The target is shikimate kinase from Alphaproteobacteria.

Target sequence: MRRLKKTVVMVGMMGAGKTAVGTAVARSLAVPFLDSDEEIVKAAQRSIAEIFERDGEPFFRARETEVLARLLRGTPCILSTGGGAFLAETNRRLVQEAGVSVWLRADLDLLWQRVRHKTTRPLLRTGNPRETLRQLYEARVPLYSLADIVVDSAADLSIDEMAAKVVAALSARPDVLEEE

Starting binder: QSRKERVKRFIRRIYVRIGFDSESDKAAARDKFMEYAEENLSPEERRAFEVLFELYLDGEIDGDELFLEMMALVLQ

Here is the predicted structure of the unmutated complex.
Amino acid sequence: MRRLKKTVVMVGMMGAGKTAVGTAVARSLAVPFLDSDEEIVKAAQRSIAEIFERDGEPFFRARETEVLARLLRGTPCILSTGGGAFLAETNRRLVQEAGVSVWLRADLDLLWQRVRHKTTRPLLRTGNPRETLRQLYEARVPLYSLADIVVDSAADLSIDEMAAKVVAALSARPDVLEEE
Amino acid sequence: QSRKERVKRFIRRIYVRIGFDSESDKAAARDKFMEYAEENLSPEERRAFEVLFELYLDGEIDGDELFLEMMALVLQ
């Protein structure tokens, strides 16, 4: 029997599979899966765009930090953070102090293949959208690399296989995941 | 104030107007958004938003993550 001792925060580029893999990890460890953005929306009863429009971005970022701190103090879970939460130093410090971060690293070619084959838009076909994706990727990689654990995604791995890799990495840390 | 803040404010307003959080036809929502936003976005921003929309259409990101990524991609 395995017992999770610290909340695990899944970080990574959009499209890396944080939600699907995080959900599978949570199921494997018999703990909740939570999304910090969903917790903000639930508390506010408004979408994030509506919060930005009514209260402004600084207000949203403050709520984001408050929700993260609350979830980290609670019963250990698997937590997905979207939309830049891990990119803020304050939030990274909270995770470092009270949890453990896992970067689901998908290389640029995998992310690009997911986008390229699905577009019918002429602008995307004739422009340089791979360069645009690369610029976003390179701007964020230095911050994601500050995560405690890195787990590489691969095109030939299922969600369950990816989740098993995450659990194995967590098992290497007795302060995070206790074996029976 | 700055171009970045003006464009972000415009995007917030249009995004809320379209209702991405409740839209069941994601492709229609994208087309409406890009129609409103076309004259306010640079060509580079338009390409980046199309990448985000493909992820949104594929179900890889939801509307909240789409919005937050759009805010992050607005150029100075």

All structures and binding outcomes here are computed predictions, and experiments might show something different.

Problem: The starting binder is the first template, the design each variant is built from and compared with. What happens with Arg12→Leu, Glu44→His, Leu68→Phe and Glu69→Pro?

Solution: The predicted loss is large, and the template stays. The variant cannot be placed reliably, so its contacts are unknown. In the template, Arg12 and Glu69 form salt bridges with target Glu53 and Arg140 respectively, while Leu68 nestles against target Ile48, Phe52 and Phe60. Proline may disrupt helix 4 and phenylalanine may crowd that patch, but neither effect is isolated.

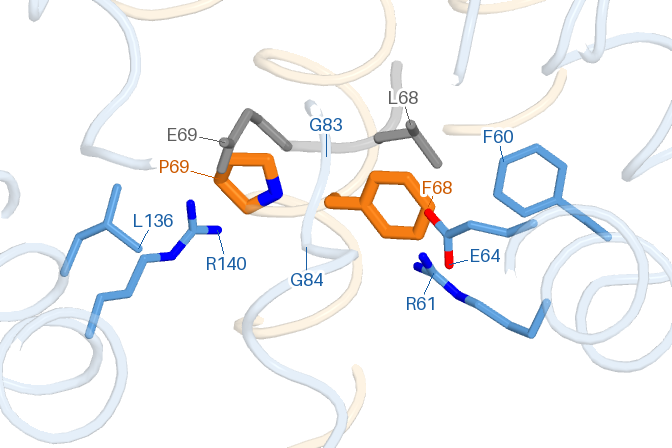
Leu68→Phe and Glu69→Pro overlaid on the template's pose, with old side chains gray, new ones orange, and target residues, including Phe60 and Arg140, blue. Here and below, any dashes link polar atoms that lie close in one sampled model; the description keeps to bonds found in a majority of the models.

Problem: How does the binder fare with Asp21→Glu in a loop and Leu55→Phe in helix 3?

Solution: A predicted gain makes this variant the template. The longer Glu21 reaches target Ser47. Phe55 keeps leucine's contacts with target Met14 and Val115 and adds Gly15 and Leu133, suggesting that the ring fills this largely nonpolar patch better. Either change could be responsible.

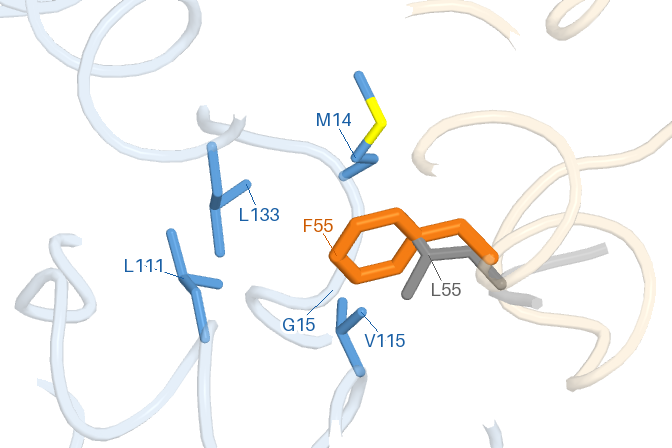
Leu55→Phe among target Met14, Gly15, Val115 and Leu133.

Problem: What does Tyr15→Phe do in helix 1?

Solution: It brings a predicted gain and is carried forward. Both rings rest on target Ala49, whose methyl group may favor a neighbor without a hydroxyl. Binder Glu50 and Val51 also pick up contacts with target leucines, so the cause need not be local.

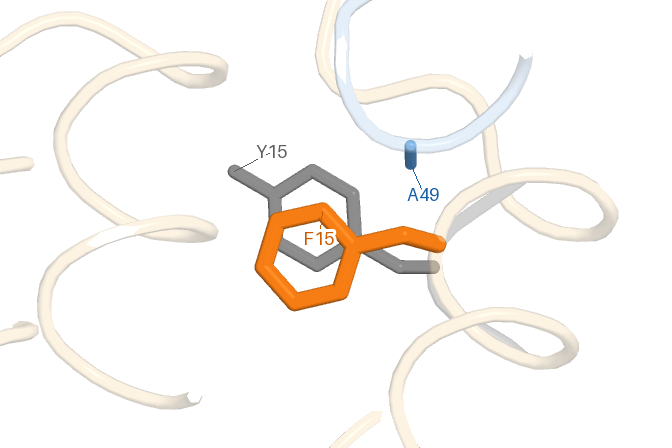
Tyr15→Phe beside target Ala49.

Problem: What follows from Arg12→Ile, Ala27→Glu, Leu52→Ile and Leu73→Ala, one in each helix?

Solution: The result is a predicted gain, and all four enter the template. Ile12 gives up arginine's salt bridge but still lies against target Phe52 and Glu53. Glu27 pairs with target Arg121, where alanine had no lasting contact. Ile52 keeps target Met14 and adds Leu136, which the shortened residue 73 now only grazes. The new charge pair and nonpolar packing plausibly help, though the credit cannot be divided.

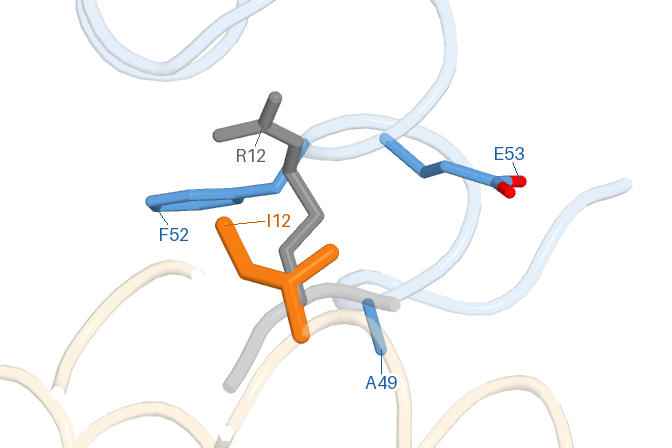
Arg12→Ile near target Ala49, Phe52 and Glu53.

Problem: Does Arg30→Tyr in helix 2 make a difference?

Solution: The prediction hardly moves, and the template stands. Tyrosine stays against target Arg121 and removes a close pairing of positive charges. Losses elsewhere, including binder Asp58's salt bridge to target Lys118, may offset that relief.

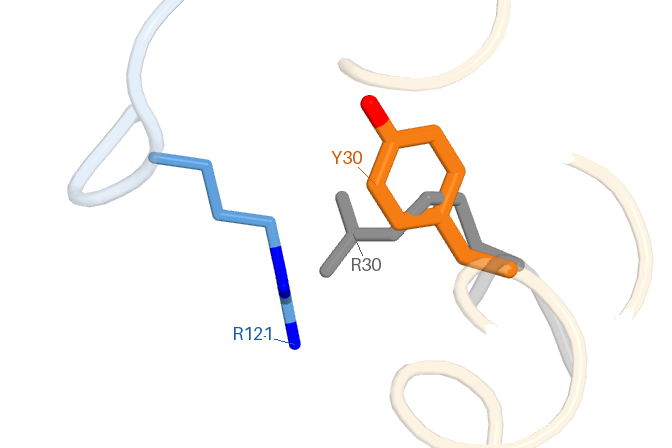
Arg30→Tyr beside target Arg121.

Problem: What about Val51→Leu and Glu54→Asn in helix 3?

Solution: Predicted binding is about the same, so neither is kept. Leu51 trades target Pro129 for Val115 and Leu124, and Asn54 hydrogen-bonds to the backbone of target Lys118. Meanwhile binder Phe55 loses target Leu133, so the contacts seem mostly redistributed.

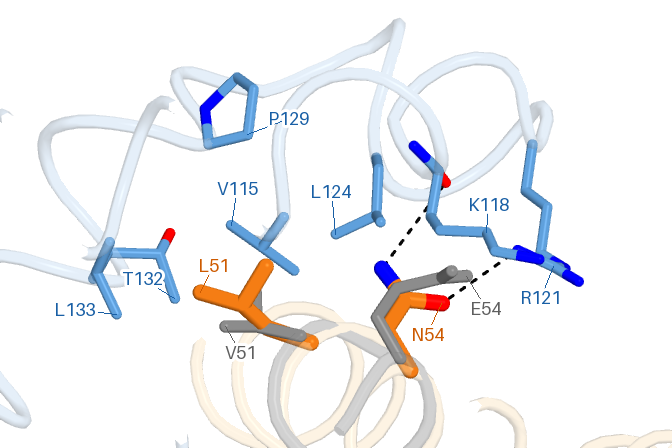
Val51→Leu and Glu54→Asn near target Val115, Lys118, Leu124 and Leu133.

Problem: How does Arg47→Val in helix 3 compare with the template?

Solution: Neither gain nor loss is predicted, and arginine stays. Its hydrogen bond to the backbone of target Leu123 gives way to valine's packing against target Pro129 and Thr132, apparently an even exchange.

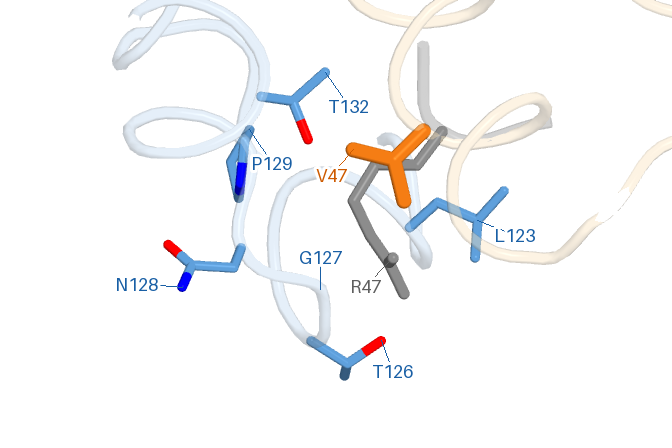
Arg47→Val near target Leu123, Pro129 and Thr132.

Problem: What comes of combining Val16→Arg, Arg30→Glu, Arg46→Val and Asp64→Trp?

Solution: This variant shows a predicted loss and is dropped. Yet Arg16 forms salt bridges with target Glu50 and Glu53, and Glu30 forms one with target Arg121. Position 46 had little contact to lose. In helix 4, Trp64 touches more of the target but forfeits aspartate's hydrogen bond to the backbone of target Ile48, while binder Phe15 leaves target Ala49. Those losses may outweigh the added charge pairs.

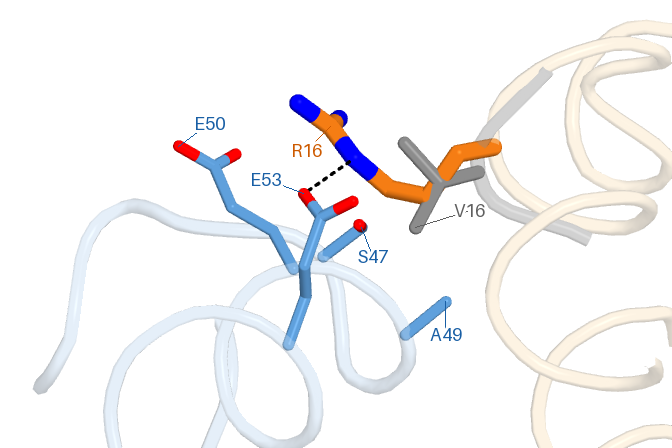
Val16→Arg near target Ala49, Glu50 and Glu53.

Problem: What is the effect of Arg46→Gln in helix 3?

Solution: The predicted effect is neutral, leaving the template in place. Both side chains merely brush target Leu123, so the charge here probably matters little.

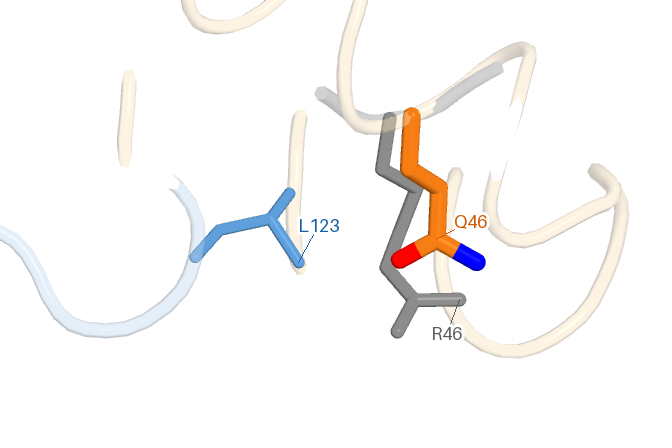
Arg46→Gln near target Leu123.

Problem: How do Arg13→Lys in helix 1 and Tyr36→Leu in helix 2 fare?

Solution: They leave the prediction level and are not adopted. Neither position makes sustained contact with the target, before or after.

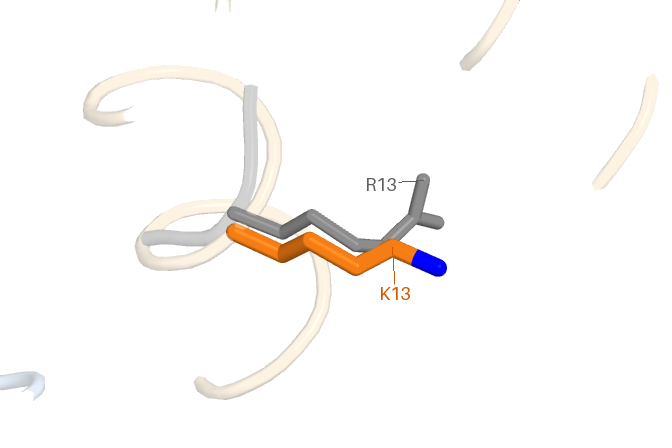
Arg13→Lys, with no target residue close enough to draw.

Problem: What happens with Val16→Tyr, Glu21→Tyr, Arg30→Trp and Glu54→Phe?

Solution: A loss is predicted, so the template holds. Trp30 stays on target Arg121, and Phe54 reaches target Thr119, Arg121 and Leu123. However, binder positions 15 and 16 both lose target Ala49, Tyr21 only skims the surface, and binder Asp64 loses its hydrogen bond to the target backbone. Together, the bulky rings may unseat this side of the interface.

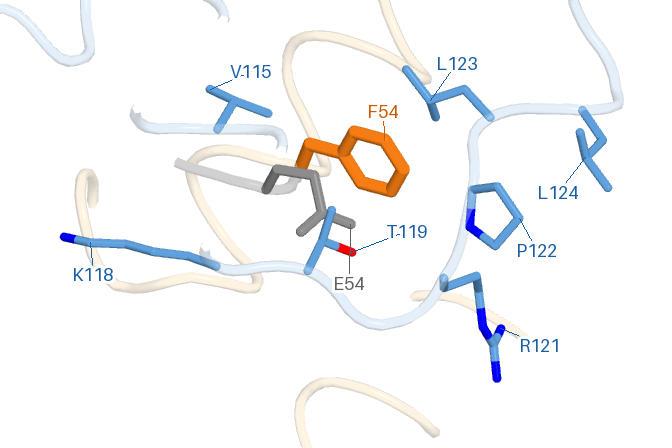
Glu54→Phe among target Val115, Thr119, Arg121 and Leu123.

Problem: What do Arg47→Gln and Glu50→Asp do together in helix 3?

Solution: Little changes in predicted binding, and the template is retained. Gln47 hydrogen-bonds to target Thr132 and the backbone of Leu123, Thr126 and Asn128. Asp50 forms a salt bridge with target Arg121 but loses target Leu124. New polar bonds may only repay the cost of displacing water.

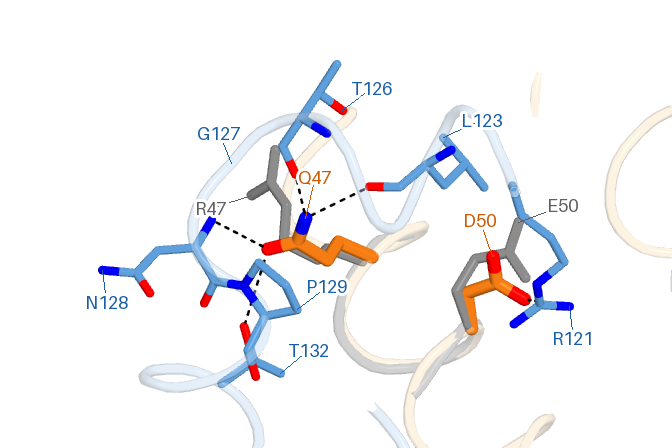
Arg47→Gln and Glu50→Asp near target Arg121, Leu123, Asn128 and Thr132.

Problem: How does a variant with Arg46→Ser, Glu54→Arg, Glu65→Met and Phe67→Met compare?

Solution: It gives a predicted loss and is set aside. Ser46 sits clear of the target, while Arg54 hydrogen-bonds to the backbone of target Val115 and Arg116. In helix 4, Met65 swaps a salt bridge with target Lys18 for contact with Gly82, and Met67 no longer reaches target Ile48. Losing the broad ring at 67 is one possible cause, though it is not tested alone.

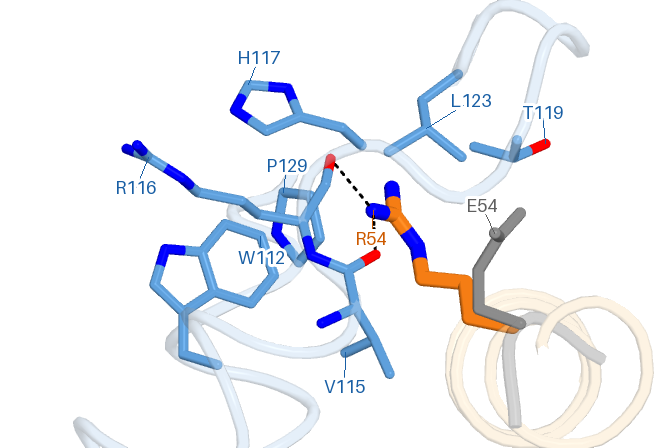
Glu54→Arg near target Val115, Arg116 and Pro129.

Problem: What does the binder change Glu50→Asp do by itself?

Solution: The prediction is essentially unchanged, and glutamate remains. The shorter aspartate largely withdraws from target Arg121, Leu123 and Leu124, suggesting that this packing contributes little.

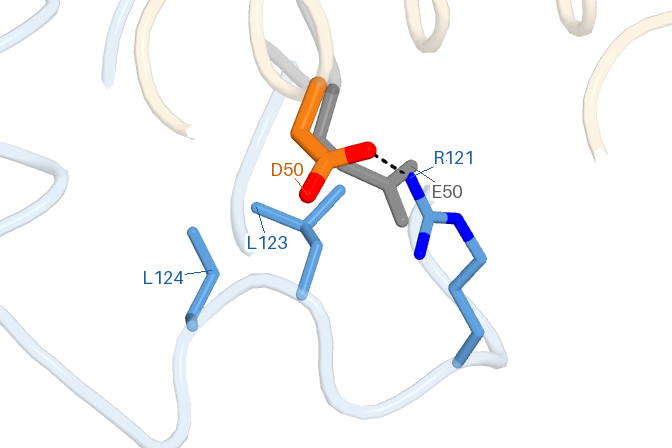
Glu50→Asp near target Arg121, Leu123 and Leu124.

Problem: What results from Arg47→Ser, Asp58→Leu, Ile61→Met and Glu65→Lys?

Solution: The variant is predicted to roughly match the template and does not replace it. Ser47 loses the hydrogen bond to target Leu123. Leu58 gives up a salt bridge to target Lys118 but adds Val115, and Met61, in a loop, keeps target Met14. Lys65 leaves target Lys18 for Asp35 and Asp37, so nearby partners of both signs may explain why the charge reversal is tolerated.

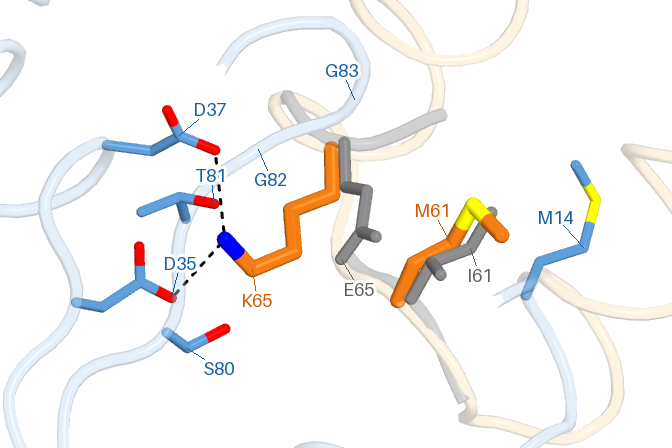
Glu65→Lys and Ile61→Met near target Met14, Asp35 and Asp37.

The best design carries Arg12→Ile, Tyr15→Phe, Asp21→Glu, Ala27→Glu, Leu52→Ile, Leu55→Phe and Leu73→Ala, for a large predicted gain over the start.

Final binder: QSRKERVKRFIIRIFVRIGFESESDKEAARDKFMEYAEENLSPEERRAFEVIFEFYLDGEIDGDELFLEMMAAVLQ

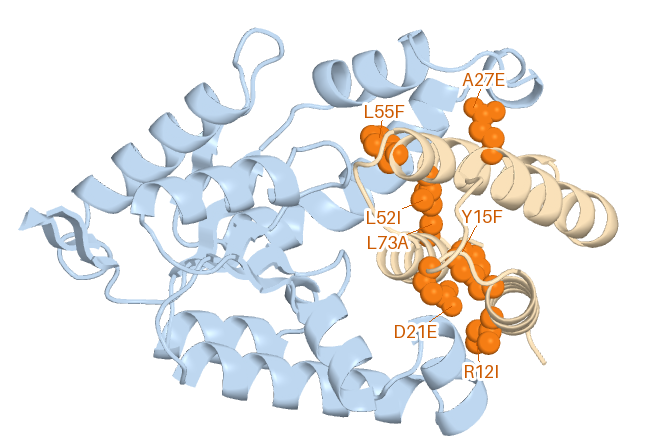
The final complex, with the target pale blue, the binder pale orange and side chains that differ from the start as orange spheres.

The predictions favor a binder that covers two nonpolar patches. Against target Ile48, Ala49, Phe52 and Phe60, that means hydrophobic side chains at binder positions 12, 15, 16, 67, 68 and 71. Phenylalanine at 15 is the only gain shown in isolation. Against target Met14, Val115, Leu133 and Leu136, it means aliphatic side chains at binder positions 51, 52 and 61, and probably a ring at 55.

Around these patches, the favored design sets acids against the target's basic residues: binder Glu27 with Arg121, Asp58 with Lys118, Glu60 with Arg114, Glu65 with Lys18 and Glu69 with Arg140. Binder Asp64 holds the backbone of target Ile48, a bond missing from two losing variants. Binder positions 30, 46, 47 and 50 tolerate substitution.

Every predicted loss involves several changes, so the warnings are tentative. The predictions favor avoiding proline in helix 4, several bulky rings added at once, and extra polar bonds that come at the expense of contacts with target Ile48 and Ala49.